# Reading an Interface: A Two-Helix Grip on a CBS Domain Protein

## The starting design

How does a small helical protein hold on to a CBS domain-containing protein from Myxococcales? Let us begin with the two chains.

Target sequence: MDATRVATVMTPFPYHVDAREDLRTAHGMMEQHDIRHLPVMRDGELAGIVSQRELEVAMSLMGERDPELRLPVWAICRRDPRKVELDASIVEVAEMMANEHIGSVLVTRKGKLAGIITTVDICRAFAELLRGNSPPDVVA

Starting minibinder: MTRAEFKEWIEKVLPDPKLREQAIFALEQFFEALEEADDDEELEEDKELFLRSLSNRLKSSSGSGSSWRVWNDIKKVVDRFIDYVRWQRSQR

Structure prediction before any mutation:
Amino acid sequence: MDATRVATVMTPFPYHVDAREDLRTAHGMMEQHDIRHLPVMRDGELAGIVSQRELEVAMSLMGERDPELRLPVWAICRRDPRKVELDASIVEVAEMMANEHIGSVLVTRKGKLAGIITTVDICRAFAELLRGNSPPDVVA
Amino acid sequence: MTRAEFKEWIEKVLPDPKLREQAIFALEQFFEALEEADDDEELEEDKELFLRSLSNRLKSSSGSGSSWRVWNDIKKVVDRFIDYVRWQRSQR
Repeated sequence: MDATRVATVMTPFPYHVDAREDLRTAHGMMEQHDIRHLPVMRDGELAGIVSQRELEVAMSLMGERDPELRLPVWAICRRDPRKVELDASIVEVAEMMANEHIGSVLVTRKGKLAGIITTVDICRAFAELLRGNSPPDVVA
Repeated sequence: MTRAEFKEWIEKVLPDPKLREQAIFALEQFFEALEEADDDEELEEDKELFLRSLSNRLKSSSGSGSSWRVWNDIKKVVDRFIDYVRWQRSQR
């Protein structure tokens, strides 16, 4: 696997939610797994993406007026997520993130969700590149 | 080894119910990816993605020595499963 390809730095098989899932459940999943973006699936296919901030803003507004109000993720998610194929270059993704001011890009293989790349993943990959000669961390 | 046997084995070797659930999620995604694989290079990619997904999930469970022993067993079983998938494809 080429070290400059997105597959080497992405988070593979990311957690995701169904479009009909409740906002609070999706937010809880993000907190449980320490993630800030969730791919949104509709009928088993990738259909959108939602961020933790978007969920928190929406939930805050709902809680002020009607704490029992329940909305599906589909009501607030972005339905045109930025995507690249598994063989795309990290350079292309990094430039896309910088130019479009986005924090995550989804990775697909043959149209199916395979991974997600966040700015944290890019930063981690960059730090590893700069450390080039550093030994791996010792495991207990 | 069938997919069902592989799934049962993973469930037996993981002590924590949360880890089992997370592993089964990753395993189902792995099985779906294998259905889409066209050649041996794609099978190797699927294997590496699955192993990295499991490794990330196991790291969150603590640095216990038993987790690393299970990890080595998982890598061996995954290699054998991929070899079996390659063999099946060569019979087509």

Nothing here has been measured at the bench: the structures and the outcomes alike are computed predictions.

The binder lays two helices against the target. From helix 2, Phe25 packs on the target's Pro14, Tyr15 and His16, while Gln29 and Ala33 rest on its Phe13. From helix 3, Leu49 covers the target's Met10, Pro12 and Phe13, and Arg52 reaches the backbone of its Ala7 and Met10. Beside this greasy patch lies a basic strand, where the binder's Glu36, Asp38, Glu42, Glu45 and Asp46 face the target's Arg109, Lys110 and Lys112.

## Helix 2 and its acidic neighbors

Take a mutant with Gln22→Asp/Glu36→Asp. Gln22 only grazes the target's Tyr15 and His33; Glu36 forms a salt bridge with Lys112, and its backbone hydrogen-bonds to Lys110. How does this mutant fare against the starting design? It is predicted to fare better, and both substitutions are carried forward. Asp22 now hydrogen-bonds to Tyr15 and packs on it, while Asp36 keeps its earlier contacts and also packs against Lys112. Perhaps the new polar contact at Tyr15 helps, but the two changes arrive together and cannot be credited separately.

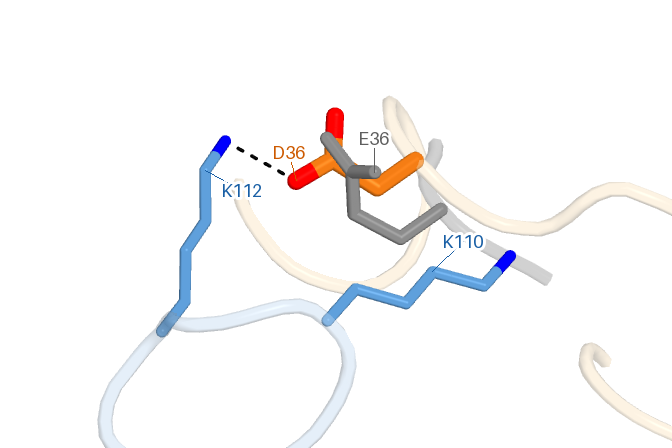
Close-up of Glu36→Asp with the target's Lys110 and Lys112; the old side chain is gray, the new one orange and the target's residues blue. In every panel, a dashed line is a polar contact in that particular model; the text goes by what most predictions agree on, which may be fewer bonds.

What if Glu42→Ala/Lys59→Thr comes next? Glu42 holds a salt bridge with the target's Lys110; Lys59 has no steady contact. Is the mutant predicted to bind more strongly? No, it appears comparable, so the incumbent stays. Ala42 merely grazes Arg109, and Thr59 finds nothing. Ala33 also loses Phe13, and the backbone of Asp36 loses Lys110. Alanine cannot replace the lost charge, yet no clear penalty appears, and the contacts do not explain why.

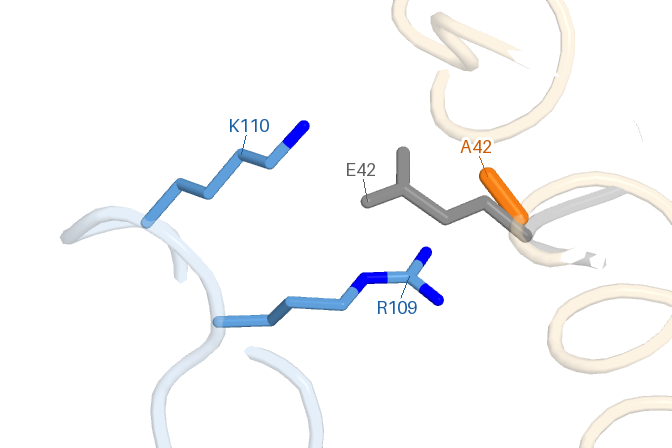
Close-up of Glu42→Ala with the target's Arg109 and Lys110.

Now consider Phe25→Tyr, at a ring that packs on the target's Tyr15 and His16. Does the substitution compromise recognition? No, predicted recognition improves, and Tyr25 joins the incumbent. The new ring packs on Pro14, Tyr15 and His16, and its side chain hydrogen-bonds to the backbone of His16. Ala33 loses its touch on Phe13 here. The likely benefit is a polar group added without giving up the aromatic ring.

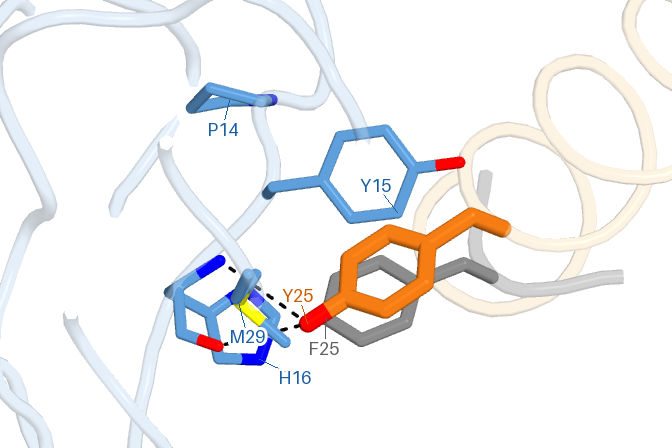
Close-up of Phe25→Tyr with the target's Pro14, Tyr15, His16 and Met29.

## Helix 3 over the Met10 to Phe13 loop

Leu49 sits among the target's Met10, Pro12, Phe13 and Leu86, while Lys59 just brushes Val138. Is Leu49→Lys/Lys59→His a good idea or a bad idea for binding? A bad one: predicted binding drops sharply, and the incumbent stands. The model offers no trustworthy placement for this mutant, so there are no new contacts to interpret. A charged side chain in a greasy pocket is the likeliest trouble, though His59 came along too.

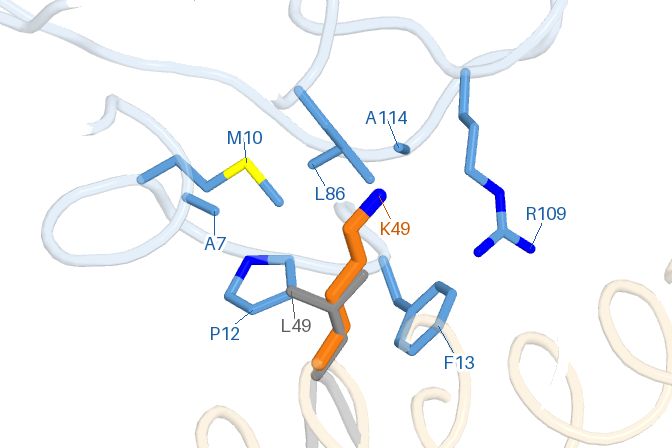
Close-up of Leu49→Lys, laid onto the earlier design's pose, with the target's Ala7, Met10, Pro12, Phe13, Leu86, Arg109 and Ala114.

A little further along the helix, Arg52 hydrogen-bonds through its side chain to the backbone of the target's Ala7 and packs on Thr8. How would we characterize the impact of Arg52→Ala on the bound state? It is predicted to be destabilized, and Arg52 is kept. Ala52 has only a faint touch on Pro12. The short side chain probably has neither the reach nor the polar group to replace what arginine did.

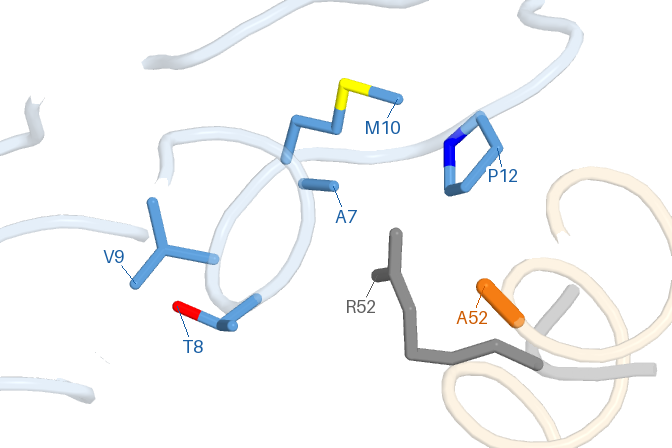
Close-up of Arg52→Ala with the target's Ala7, Thr8, Val9, Met10 and Pro12.

## Two glutamates, one on each helix

Back on helix 2, Glu21 hydrogen-bonds to the target's Gln32 and packs on His33. Compare the Glu21→Gln mutant with the incumbent: which is predicted to bind more tightly? The incumbent does, and it remains. Gln21 has no steady contact with the target. Elsewhere the backbone of Ala33 gains a hydrogen bond to Arg109 and Arg52 gains one to the backbone of Thr8, while Ser53 leaves Pro12. Losing the negative charge may matter, but glutamine can still hydrogen-bond, so the cause stays open.

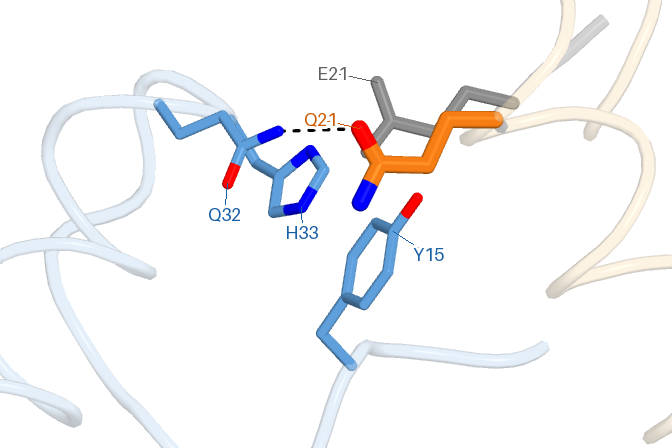
Close-up of Glu21→Gln with the target's Tyr15, Gln32 and His33.

Across on helix 3, Glu45 makes a salt bridge with the target's Arg109. How does a Glu45→Phe mutant fare beside the incumbent? Far worse, by prediction, so glutamate stays. Phe45 does find greasy company, packing on Ala7 and Leu86, and Glu42 picks up a salt bridge with Arg109. Leu49, however, loses Leu86. The new packing apparently does not make up for the charge removed opposite Arg109.

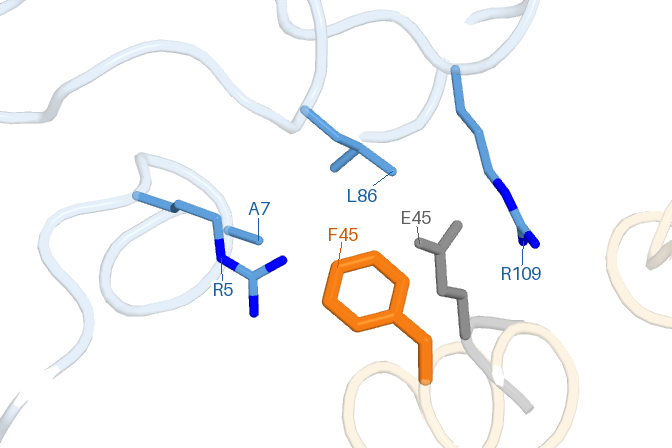
Close-up of Glu45→Phe with the target's Arg5, Ala7, Leu86 and Arg109.

Could Glu21 be shortened instead, keeping its charge? It still touches the target's Gln32 and His33 in the incumbent. Is the Glu21→Asp mutant predicted to bind more strongly? No, it appears to bind more weakly, and the incumbent holds. Asp21 makes no steady contact, although Ala33 regains Phe13. Since the charge is still there, the shorter reach is a plausible reason; charge alone does not seem to be enough.

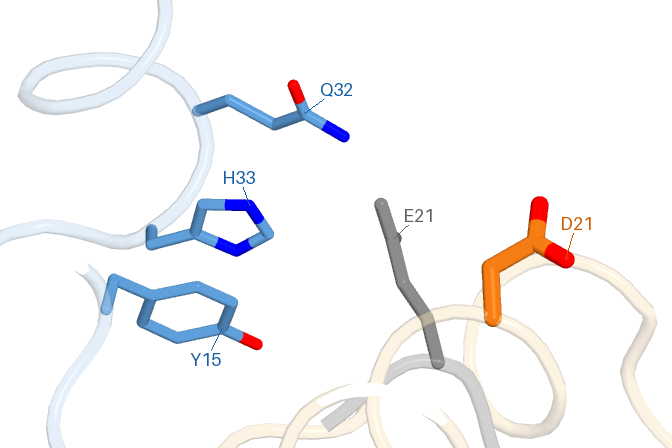
Close-up of Glu21→Asp with the target's Tyr15, Gln32 and His33.

## From the Met10 loop to the basic strand

Asn56, on helix 3, hardly meets the target's Met10 and Pro12. Does Asn56→Lys compromise recognition? No, predicted recognition improves, and Lys56 enters the incumbent. Its side chain hydrogen-bonds to the backbone of Val9 and Met10 and to Thr11, packs on Met10, and forms a salt bridge with Asp121. Around it, Ala33 packs on Phe13, and Arg52 hydrogen-bonds to the backbone of Thr8 and packs on Pro12; Leu49 gives up Met10. A long, positive side chain appears to suit a spot with an acid within reach.

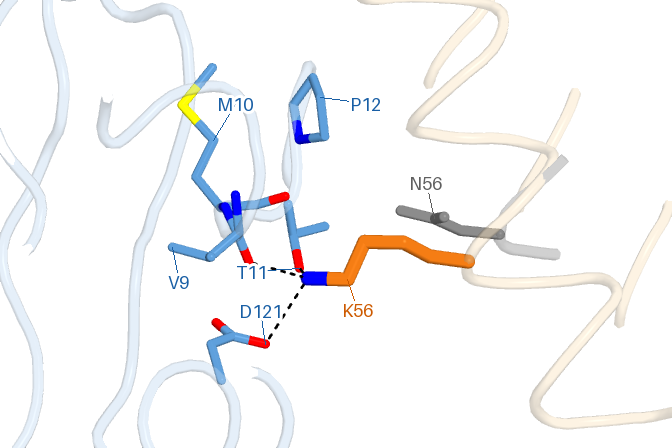
Close-up of Asn56→Lys with the target's Val9, Met10, Thr11, Pro12 and Asp121.

Next, Asp36→Tyr/Glu45→Ile. Asp36 has its salt bridge with the target's Lys112; Glu45 has one with Arg109 and also packs on Leu86. Good idea or bad idea for binding? Bad: binding is predicted to drop, and neither substitution is kept. The binder settles in a different pose, with Tyr36 lacking steady contact and Ile45 packing on Met62. Removing two acids that face basic residues is a likely reason, with no way to divide the blame.

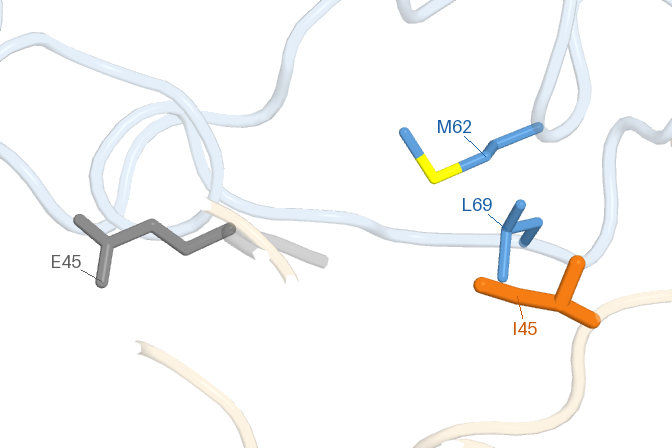
Close-up of Glu45→Ile, the old binder laid onto the new pose, with the target's Met62 and Leu69.

## The aromatic patch around Phe13

Tyr25 packs on the target's Pro14, Tyr15 and His16 and hydrogen-bonds to the backbone of His16; Ala33 packs on Phe13. How would we characterize the impact of Tyr25→Phe/Ala33→Gly on the bound state? It is predicted to be strongly destabilized, so the incumbent stays. Phe25 retains all three packing partners but not the hydrogen bond. Gly33 only skims Arg109, while Ala26 moves onto Phe13. The missing hydroxyl may contribute, in keeping with the earlier gain from tyrosine, but glycine shares the responsibility.

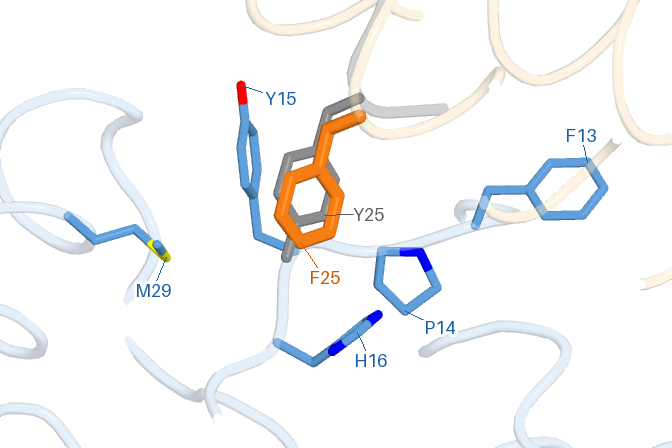
Close-up of Tyr25→Phe with the target's Phe13, Pro14, Tyr15, His16 and Met29.

Nearby, Phe30 packs on the target's Phe13. Put the Phe30→Leu mutant beside the incumbent: which is predicted to bind more tightly? The incumbent, which keeps its phenylalanine. Leu30 scarcely reaches Phe13. Tyr25 trades its hydrogen bond to the backbone of His16 for others to the backbone of Pro14 and to His16 itself, and no longer packs on His16. Gln29 loses its hydrogen bond to the backbone of Phe13. Leucine, smaller and not aromatic, probably makes a poorer partner for that ring.

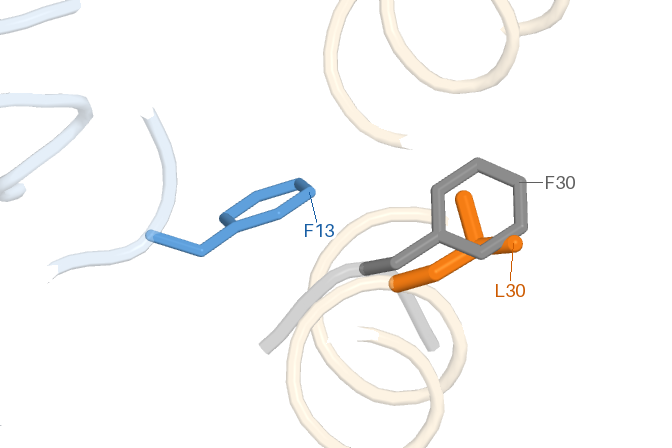
Close-up of Phe30→Leu with the target's Phe13.

Would more greasy surface help? Try Gln29→Met/Leu49→Phe. Gln29 hydrogen-bonds to the backbone of the target's Phe13 and Pro14 and packs on Phe13; Leu49 packs on Pro12, Phe13 and Leu86. How does the mutant fare? Worse, by prediction, and the incumbent remains. Yet contacts multiply: Met29 packs on Phe13, Pro14, His16 and Leu113, and Phe49 on Met1, Ala7, Met10, Pro12, Phe13 and Leu86. Arg57 also gains Tyr15, while Glu21 loses Gln32 and Tyr25 loses Pro14. Methionine cannot replace glutamine's hydrogen bonds, which may explain part of the loss; the bulk of Phe49 is not tested alone.

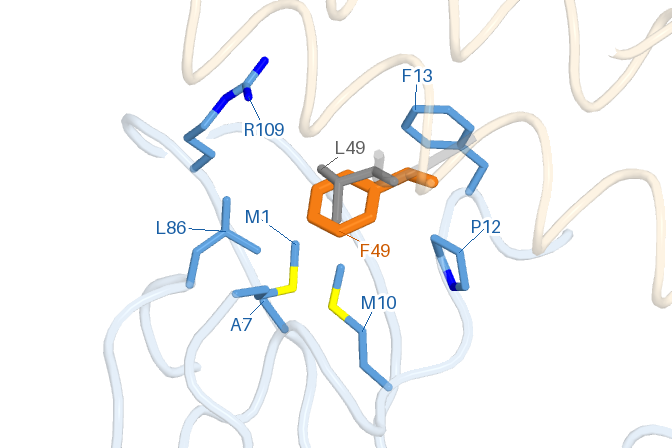
Close-up of Leu49→Phe with the target's Met1, Ala7, Met10, Pro12, Phe13, Leu86 and Arg109.

Consider Ala26→Asp/Asp38→Glu. Ala26 lightly touches the target's Phe13, and Asp38 forms a salt bridge with Lys110. Is this mutant predicted to bind more strongly? No, it appears to bind more weakly, and the incumbent carries on. Glu38 preserves the salt bridge, and Asp26 packs on Phe13. Tyr25, though, shifts to Phe13 and the backbone of Pro14, losing its contacts with His16. An acid placed against an aromatic ring is a plausible culprit, but the pair was not separated.

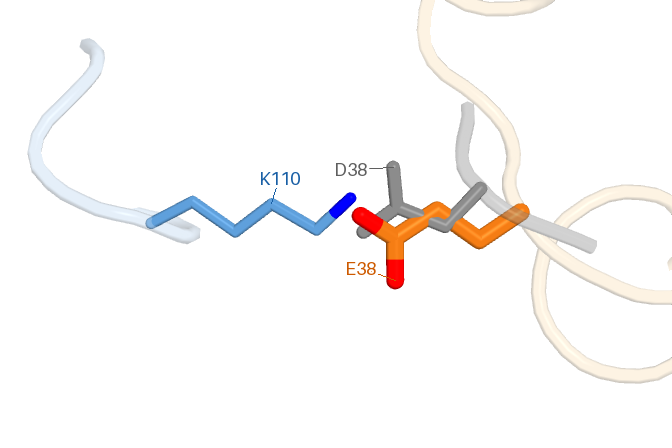
Close-up of Asp38→Glu with the target's Lys110.

## Charges at Lys110 and Asp121

Glu42 has its salt bridge with the target's Lys110, and Ser53 packs on Pro12. Does Glu42→Asp/Ser53→Ala compromise recognition? No, predicted recognition improves, and both substitutions are carried forward. Asp42 forms salt bridges with Arg109 and Lys110, and its backbone hydrogen-bonds to Arg109; Ala53 still packs on Pro12. Arg57 gains a hydrogen bond to the backbone of Pro12, while Arg52 loses its bond to that of Ala7. One acid meeting two basic residues is an attractive explanation, though Ala53 may also contribute.

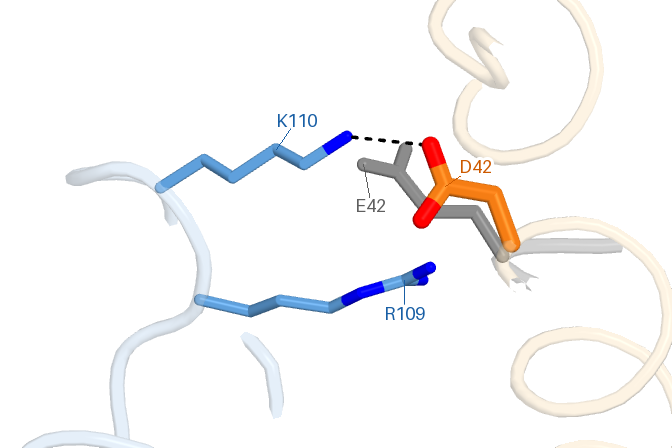
Close-up of Glu42→Asp with the target's Arg109 and Lys110.

And Asp38→Ala/Lys56→Glu? Asp38 pairs with the target's Lys110; Lys56 hydrogen-bonds to Thr11 and to the backbone of Val9 and Met10, packs on Met10 and Thr11, and pairs with Asp121. Good idea or bad idea? Bad, since binding is predicted to drop, and the incumbent is unchanged. Neither new residue makes steady contact, though Arg52 gains a hydrogen bond to the backbone of Met10. Glu56 would bring negative charge toward Asp121, a likely source of trouble, but the lost Asp38 may add to it.

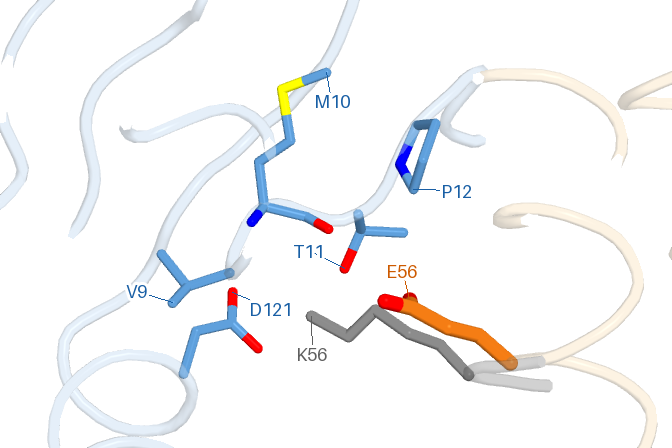
Close-up of Lys56→Glu with the target's Val9, Met10, Thr11, Pro12 and Asp121.

## The best design and what this target wants

Which design stands at the end? The overall best is the incumbent carrying Asp22, Tyr25, Asp36, Asp42, Ala53 and Lys56, predicted to bind far better than the starting design.

Final design: MTRAEFKEWIEKVLPDPKLREDAIYALEQFFEALEDADDDEDLEEDKELFLRALSKRLKSSSGSGSSWRVWNDIKKVVDRFIDYVRWQRSQR

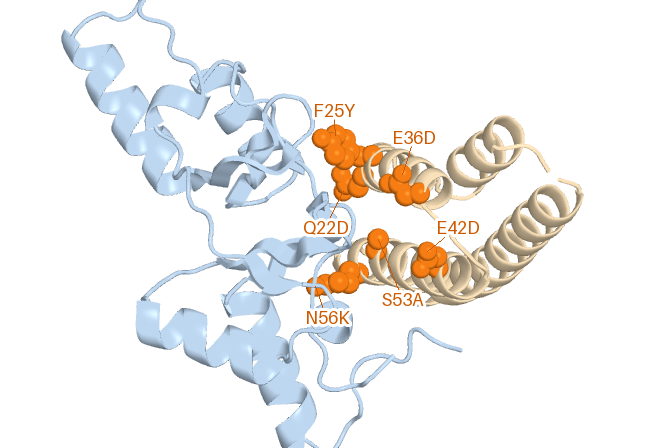
The whole final complex, target pale blue and binder pale orange, with the side chains that differ from the start shown as orange spheres.

So what does this target ask of a binder? Around its Phe13, the predictions favor aromatic rings on helix 2: phenylalanine at 30, and at 25 a tyrosine, whose hydroxyl reaches the backbone of His16. Leucine at 49 looks well matched to the greasy pocket. Lysine and phenylalanine both did worse there, though each arrived with a partner. Gln29 seems worth keeping for its hydrogen bonds, with the same caution.

Along the basic strand, the predictions favor acids. Glu45, facing Arg109, has the clearest support. Aspartate at 36 and 42 belongs to improved pairs, but losing the charge at 42 made little difference in another pair, so that lesson is softer. Asp38 keeps a salt bridge with Lys110, but its own worth is untested.

At the edges, length and charge both appear to count. Position 21 favors glutamate over glutamine or aspartate, position 52 favors arginine over alanine, and position 56 favors a lysine that can reach Asp121.

What should be avoided? Greasy residues in place of Glu45, a shortened side chain at 21 or 52, and, more tentatively, charge in the Leu49 pocket or an acid near Asp121. Extra contact is no guarantee of tighter predicted binding: what matters is whether each side chain suits the chemistry it meets.